Designing a minibinder against an ankyrin repeat protein

The target is an ankyrin repeat protein from Pentapetalae, a group of flowering plants, and the sequence may be only one domain of it.

Target sequence: MTEDFAQSILKIGEGRTGLALEILRLKPSLGKKLNLDDLSPLHLALGNGHTNTVRRLVKHDSDLIRIPGREGITLLHYAVEKEDIDLLIYFLIVCPSSINDWTVRDETAVHIAVRNSF

Starting binder: DELEELEEELIEEMLEDLIELLEAQGFTEEQAREMIENPEEYEERYPEAVYDIREYLRDRRLVRALFRALRRRRQ

This is the structural model for those sequences.
């Protein structure tokens, strides 16, 4: 991964929404790249608590919800695992197809929700 | 009931998106709704449309399962 690449990923993960939107407008493929820990820029932004930045970015490009990160975890899987119901529903409104995505442990969002209900 | 409203909103949005997709394929809204209710009657003639309909039906089933699980957790 080039240094320019890593810097762009870090900038998106820092939660500056306007900058993140501009980076993805100029080079959309950056939203789909994983860092050395197998995390996309949006996985990093969510992990850093920048939920509003993530909402704005996926509204711009809904396919970003379906990018698998570490262990095949997408943003939808992350939202259900963290039990963030508002974010989960927002992601499903934006990208309903993500309900079909599987992690490497053979779990969809439904499987995670059922497991969490015990 | 907050979860019920959100579930209904999501399913309605998914249905509206499907109808728009079918209209882009050349069907009227009325034809689209008929096909959604009876997809097997159109499978041979319109396999692309029926594939999209069946994908929606599978997604809808999973969304309902998700909300059922969410409601159990809240109990």
């Amino acid at each position: 991964m080039t240094e320019d690449f890593a810097q762009s990923i870090l900038k998106i993960g820092e939660g500056r929404t306007g900058l993140a939107l501009e980076i993805l407008r100029l080079k959309p493929s950056l939203g789909k790249k994983l860092n050395l820990d197998d995390l996309s820029p949006l996985h990093l932004a969510l992990g850093n608590g920048h939920t509003n930045t993530v909402r704005r970015l996926v509204k711009h490009d809904s396919d970003l919800i379906r990018i698998p990160g570490r262990e095949g975890i997408t943003l939808l899987h992350y939202a259900v695992e963290k039990e963030d119901i508002d974010l989960l529903i927002y992601f499903l409104i934006v990208c309903p197809s993500s309900i079909n995505d599987w992690t490497v442990r053979d779990e969809t969002a439904v499987h995670i929700a059922v497991r969490n209900s015990f | 009931d907050e979860l019920e409203e959100l579930e209904e909103e999501l399913i309605e949005e998914m249905l509206e998106d499907l109808i728009e997709l079918l209209e882009a394929q050349g069907f009227t809204e009325e034809q689209a709704r008929e096909m959604i209710e009876n997809p097997e009657e159109y499978e041979e003639r319109y396999p692309e449309a029926v594939y999209d309909i069946r994908e929606y039906l599978r997604d809808r089933r999973l969304v309902r399962a998700l909300f059922r699980a969410l409601r159990r957790r809240r109990q």

The site is helical and largely hydrophobic, including Ile85, Leu88, Ile89, Leu92, Ile93, Ile99 and Val110, alongside polar Asp86, Asn100 and Ser117. The binder faces it with helices 1 and 4. Binder numbering ends at 75, so any higher residue number belongs to the target.

All structures and binding outcomes here are computed, and none has been checked by experiment. Each candidate mutates the reference, the best design so far, and is compared with it.

1. What does Leu6→Gln/Asp59→Asn do to the starting binder? Predicted affinity is higher, and this candidate becomes the reference. In helix 1, Gln6 keeps leucine's packing against the target's Ile89 and adds a hydrogen bond to Asp86. In helix 4, Asn59 rests on Ile99 and hydrogen-bonds to Asn100 as aspartate did, but without a charge beside a hydrophobic residue. Either mutation could account for the gain.

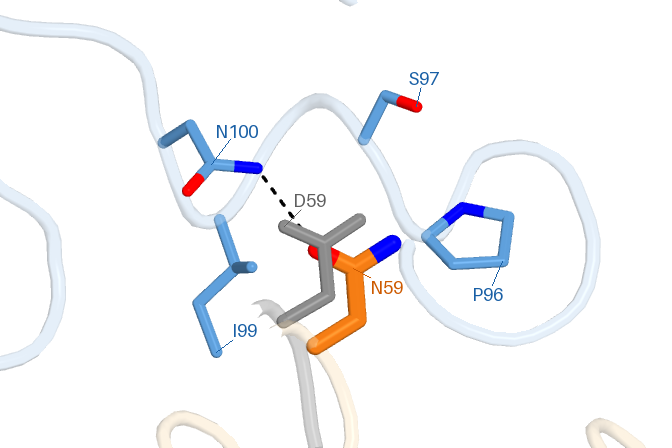
Asp59→Asn near the target's Ile99 and Asn100, with the old side chain gray, the new one orange and target residues blue. Each close-up shows one of several predicted models, with close polar atoms joined by dashes; some don't hold up in repeat predictions, and the text doesn't count them.

2. How does Leu3→Ala/Ala65→Asp/Leu70→Phe fare? Predicted affinity is much lower. Ala3 gives up a faint contact with Ile85, while Phe70 reaches Leu88 as well as Ile85. Asp65 presses a carboxylate against Val110, which may be costly because a nonpolar surface cannot replace the water around a charge. The binder's Met14 also leaves Pro96.

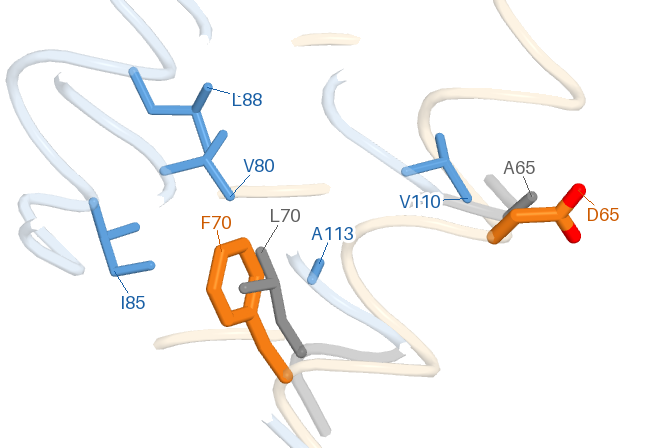
Leu70→Phe and Ala65→Asp with the target's Ile85, Leu88 and Val110.

3. What comes of Leu10→Phe/Arg58→Phe/Leu70→Val? Predicted affinity falls sharply, and the binder cannot be placed reliably. In the reference, Leu10 lies against Leu92 and Ile93, Arg58 hydrogen-bonds to Asn100, and Leu70 meets Ile85. Phenylalanine cannot make that hydrogen bond, and both leucine replacements change shape, so several causes are plausible.

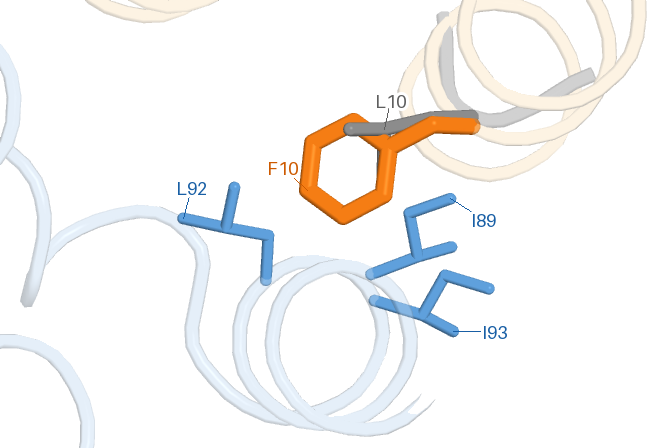
Leu10→Phe, overlaid on the reference pose, with the target's Ile89, Leu92 and Ile93.

4. What happens with Leu10→Met/Val63→Met? The predicted affinity is far lower. Met10 keeps leucine's partners, Leu92 and Ile93. Met63 spreads over Leu92, Pro96 and Ile99, where valine only grazed Ile99, and the binder's Leu70 picks up Leu88. These contacts do not explain the loss: touching more of the target is no guarantee of a better design.

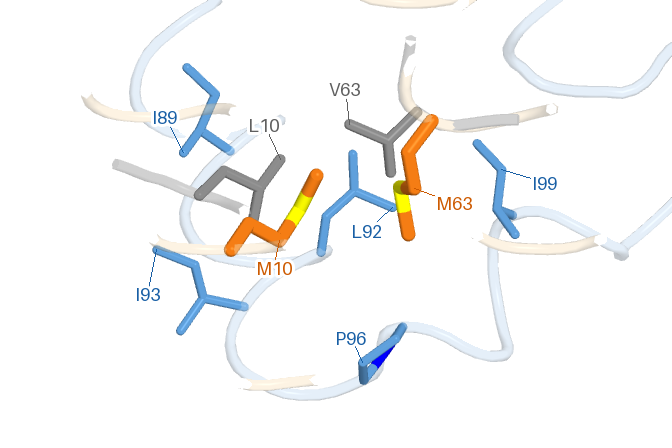
Leu10→Met and Val63→Met with the target's Leu92, Ile93, Pro96 and Ile99.

5. Where does Glu13→Leu/Arg58→Leu/Leu70→Gln lead? To a much lower predicted affinity, with the binder shifted. Position 13 trades packing on Ile93 for a brush with Pro96, and position 58 loses its hydrogen bond to Asn100. Gln70 leaves Ile85 to bond with Asp86 and lean on Ile89. The binder's Leu66 moves from Val110 to Ile89, while Gln6 and Met14 lose their packing. The new hydrogen bond apparently cannot offset this rearrangement.

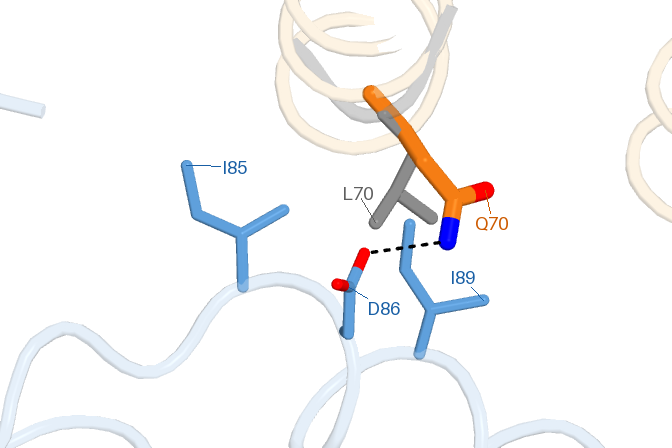
Leu70→Gln with the target's Ile85, Asp86 and Ile89, the old binder overlaid on the new pose.

6. What is the effect of Leu18→Phe/Leu66→Met? Predicted affinity rises, making this the new reference. Position 18, in helix 1, has no lasting target contact before or after. Met66 covers Leu88, Ile99 and Val110, just as leucine did. Elsewhere the binder's Leu3 settles on Ile85, Leu10 on Ile89 and Leu70 on Ala113, though Met14 leaves Pro96. Subtle repacking may be responsible, but neither mutation can be credited alone.

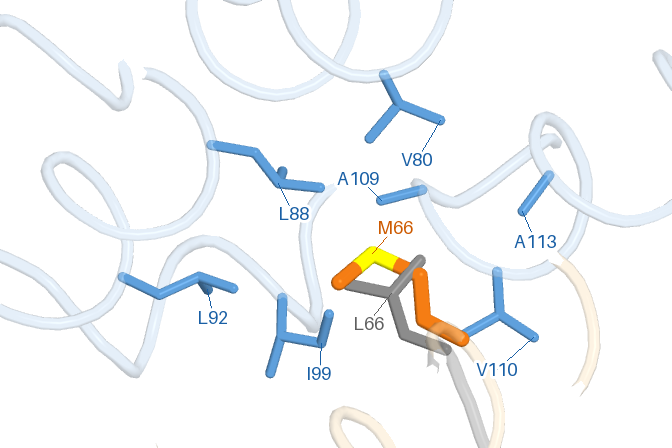
Leu66→Met with the target's Leu88, Ile99 and Val110.

7. How does the reference respond to Asn59→Glu/Met66→Phe? Its predicted affinity drops steeply, and no dependable binding arrangement emerges. Glutamate is longer than the asparagine that bonded to Asn100, and brings a charge toward Ile99. A rigid phenyl ring may also fit poorly among Leu88, Ile99 and Val110, where both leucine and methionine sit.

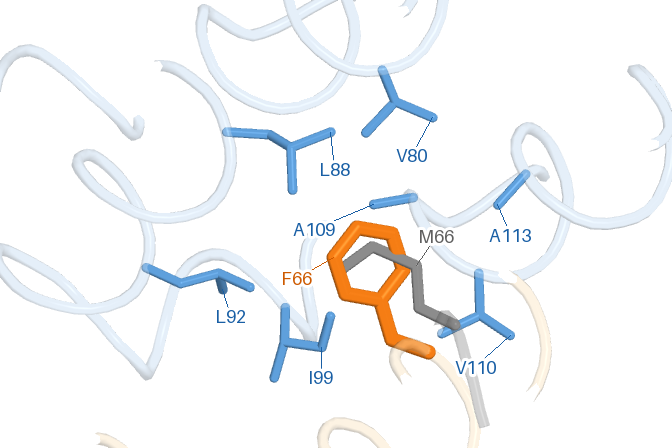
Met66→Phe with the target's Leu88, Ile99 and Val110.

8. What about Val63→Ser/Arg73→Val, both in helix 4? Predicted affinity is much lower, and the binder's position is uncertain. Val63 now packs against Leu92 and Ile99, a role to which polar serine is ill suited. Arg73 forms a salt bridge with Glu83, bonds to the backbone of Asn116 and touches Ser117. Valine cannot make those polar links and is less favorable in a helix, but the mutations' effects cannot be separated.

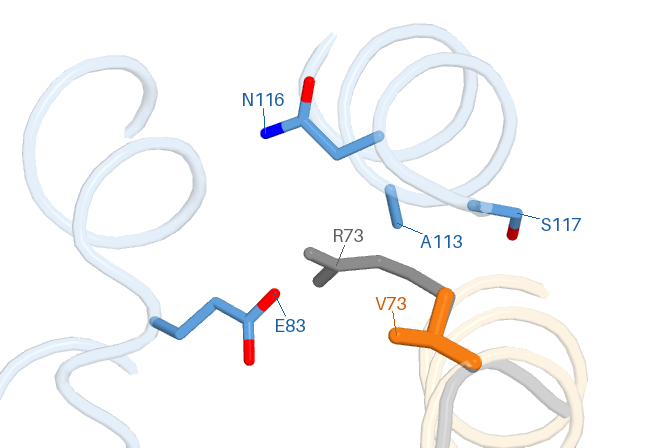
Arg73→Val, overlaid on the reference pose, with the target's Glu83, Asn116 and Ser117.

9. What follows from Asn59→Ser/Arg72→Ser? A far lower predicted affinity, without a trustworthy pose. Arg72 only skims Ser117, whereas Asn59 engages both Ile99 and Asn100. Serine may be too short to do the same, and replacing arginine with serine could also weaken the helix.

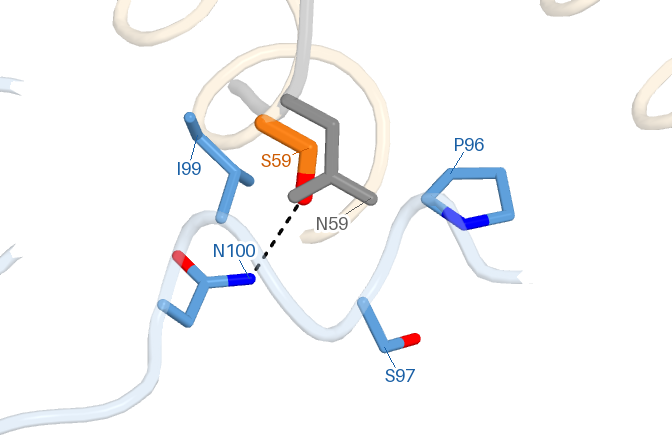
Asn59→Ser near the target's Ile99 and Asn100.

10. How does Asp17→Ser/Arg73→Phe compare? It is far lower in predicted affinity, and the model cannot settle on a complex. Asp17, in helix 1, has only a marginal contact with Ile93. At position 73, a bulky nonpolar ring may be awkward beside polar Glu83, Asn116 and Ser117, although the serine could contribute too.

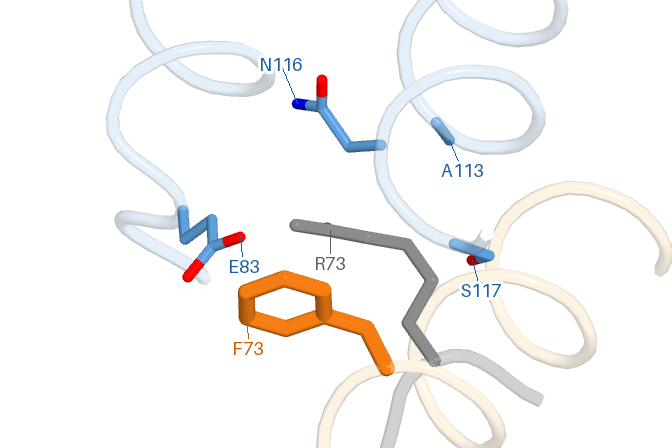
Arg73→Phe with the target's Glu83, Asn116 and Ser117.

11. What does Gln6→Lys/Glu13→Gln/Arg73→Tyr bring? Predicted affinity is again much lower, with no credible pose. Lysine could in principle pair with Asp86, but it replaces a glutamine that already bonds there and packs on Ile89. Gln13 removes a charge from a residue resting on Ile93. Tyr73 may share phenylalanine's problem of bulk, despite its hydroxyl.

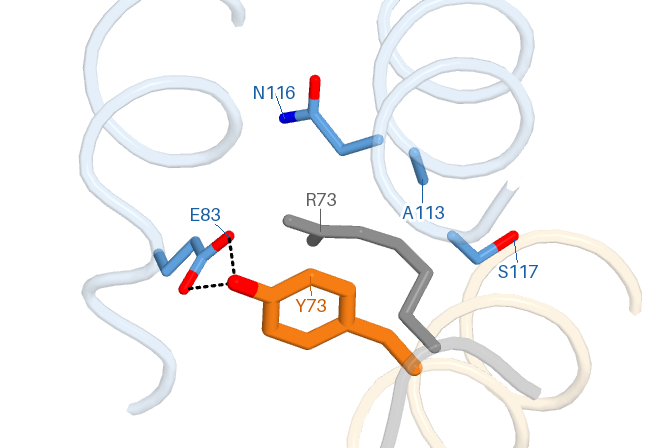
Arg73→Tyr with the target's Glu83, Asn116 and Ser117.

12. What is the result of Ala65→Lys/Leu70→Glu? Predicted affinity declines heavily, and the binder's placement is in doubt. Ala65 sits just within reach of Val110, and Leu70 packs against Ile85 and Ala113. Both mutations introduce charges beside nonpolar surface, which probably disfavors burying it.

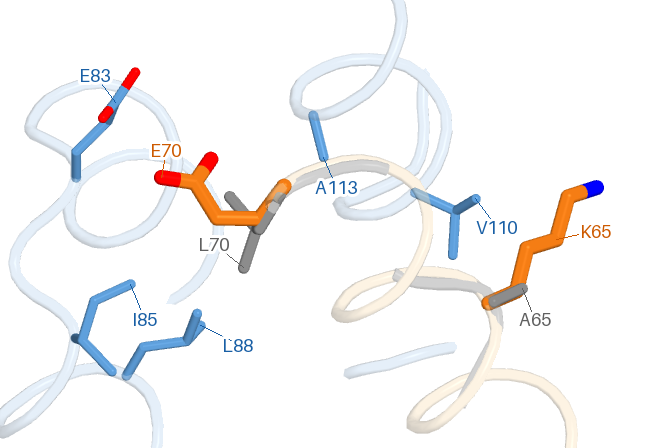
Leu70→Glu and Ala65→Lys, overlaid on the reference pose, with the target's Ile85, Val110 and Ala113.

13. How does Leu57→Asn/Met66→Leu/Arg73→Ala turn out? Predicted affinity is higher, and all three mutations enter the reference. Position 57 stays clear of the target. The restored Leu66 packs on Leu88 and Val110 but misses Ile99, and the binder's Val63 and Leu70 loosen from Ile99 and Ala113, respectively. Ala73 touches only Ser117, so arginine's salt bridge and hydrogen bond are dispensable here. The contacts leave the gain unexplained, though small, helix-friendly alanine may suit position 73 better than valine or an aromatic ring.

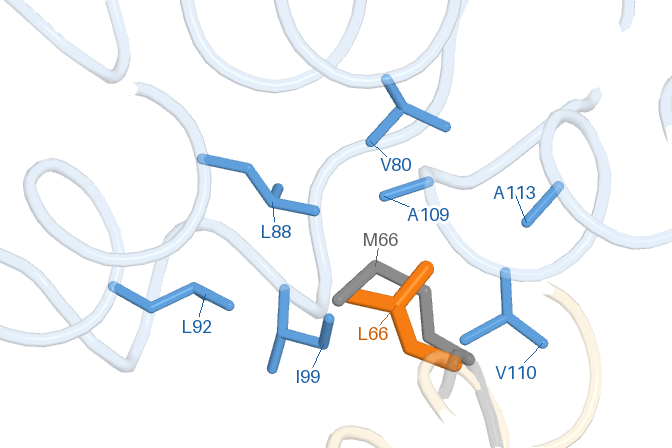
Met66→Leu with the target's Leu88, Ile99 and Val110.

14. What does Leu3→Phe/Ala65→Asn/Leu70→Asn do? Predicted affinity is far lower, and no convincing complex forms in the model. Leu3 and Leu70 both cover Ile85, from different helices; one becomes bulkier and the other polar. Asn65 adds another polar group near Val110. Poorer hydrophobic packing is a reasonable guess.

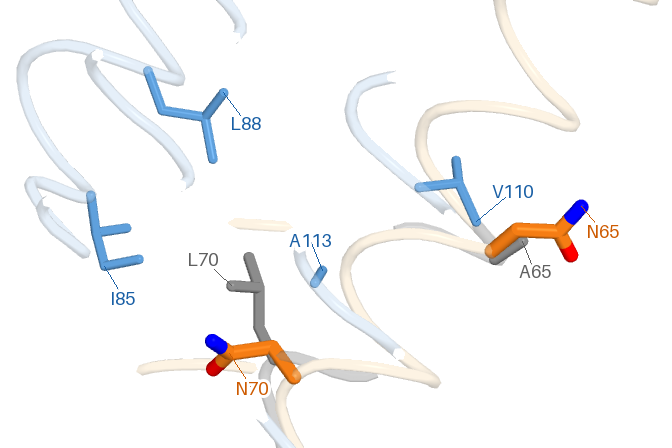
Leu70→Asn and Ala65→Asn, overlaid on the reference pose, with the target's Ile85 and Val110.

15. What happens under Val63→Met/Leu66→Asp? Predicted affinity plunges, leaving the pose unresolved. Aspartate puts a short, charged side chain where leucine packs on Leu88 and Val110, a likely mismatch. Met63, replacing a valine that lightly touches Leu92 and Ile99, also appeared in the unsuccessful candidate 4 and may share the blame.

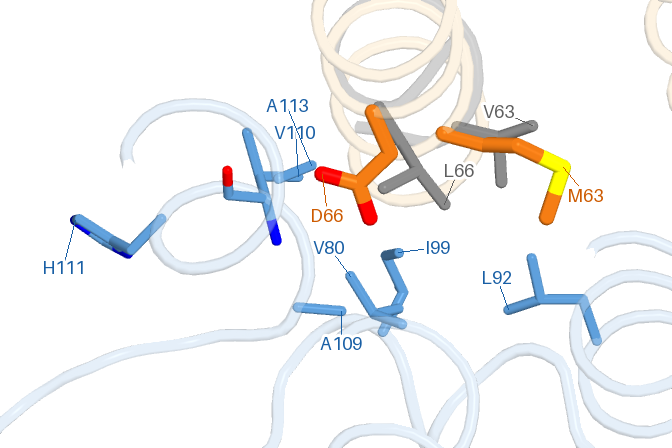
Leu66→Asp and Val63→Met, overlaid on the reference pose, with the target's Leu92, Ile99 and Val110.

16. Where does Leu3→Gln/Leu66→Arg/Leu70→Gln leave the design? Much lower in predicted affinity, with no reliable placement. The leucines that cover Ile85, Leu88 and Val110 all become polar or charged. A positive charge at position 66 probably suits this nonpolar patch no better than a negative one.

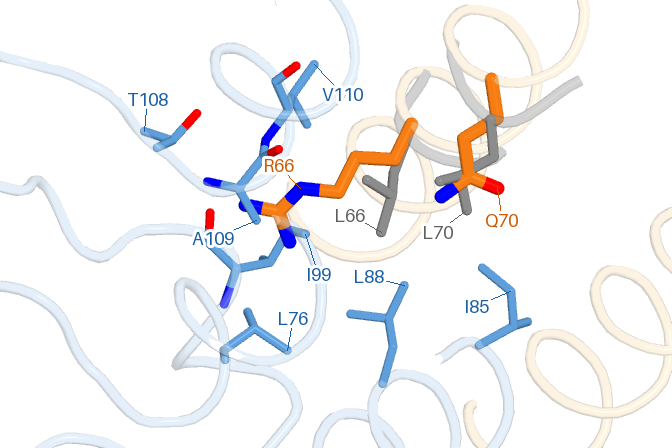
Leu66→Arg and Leu70→Gln, overlaid on the reference pose, with the target's Ile85, Leu88 and Val110.

17. How does Ala65→Pro/Phe67→Leu fare? Predicted affinity is far lower, and the binding geometry is uncertain. Proline, replacing the alanine beside Val110, cannot donate a backbone hydrogen bond and may distort helix 4. Leu67 also offers Ile89 less surface than phenylalanine does.

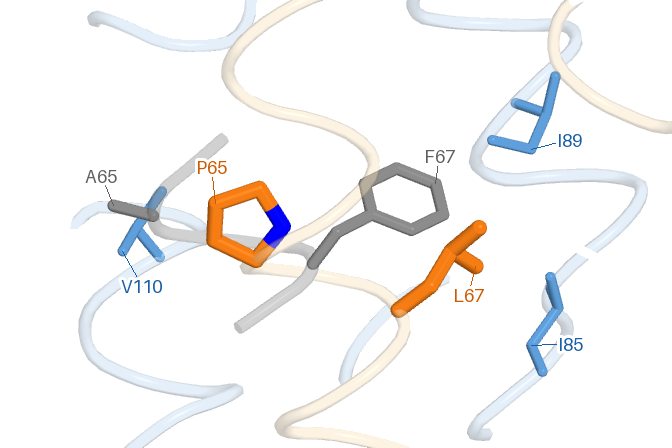
Phe67→Leu and Ala65→Pro with the target's Ile85, Ile89 and Val110.

The best design overall is candidate 13, which carries Leu6→Gln/Leu18→Phe/Leu57→Asn/Asp59→Asn/Arg73→Ala relative to the start. Its predicted affinity is far higher than the starting binder's, and its interface is modelled with confidence.

Final binder: DELEEQEEELIEEMLEDFIELLEAQGFTEEQAREMIENPEEYEERYPEAVYDIREYNRNRRLVRALFRALRRARQ

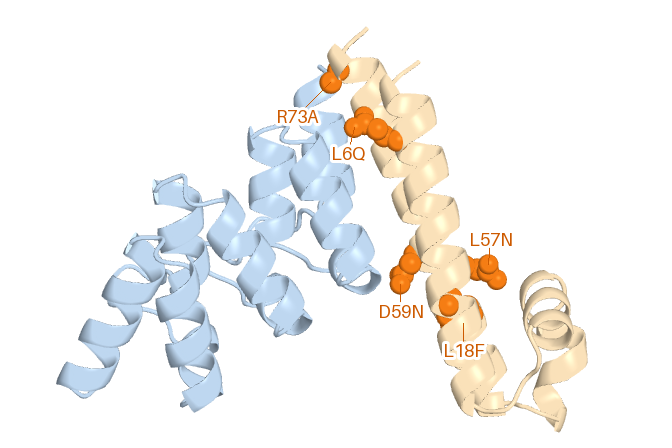
The final complex, with the target pale blue, the binder pale orange and side chains that differ from the start as orange spheres.

For this target, the predictions favor a hydrophobic binding face with a few well-placed polar groups. From helix 1, Leu3 covers Ile85, Leu10 spans Ile89, Leu92 and Ile93, and Glu13 rests on Ile93. From helix 4, Leu62 meets Ile99 and Val110, Phe67 meets Ile89, Ala69 fits against Ala113 and Val114, and Leu70 covers Ile85. Position 66 suits leucine or methionine against Leu88 and Val110. The favored polar residues are neutral amides that both pack and hydrogen-bond: Gln6 with Ile89 and Asp86, and Asn59 with Ile99 and Asn100. Alanine suffices at position 73, beside Ser117.

The predictions disfavor charge or an aromatic ring at 66, aromatic rings or valine at 73, proline within helix 4, and the replacements tried for Leu10, Val63, Ala65 and Leu70. Because every candidate combines mutations, these preferences remain inferences about the individual positions.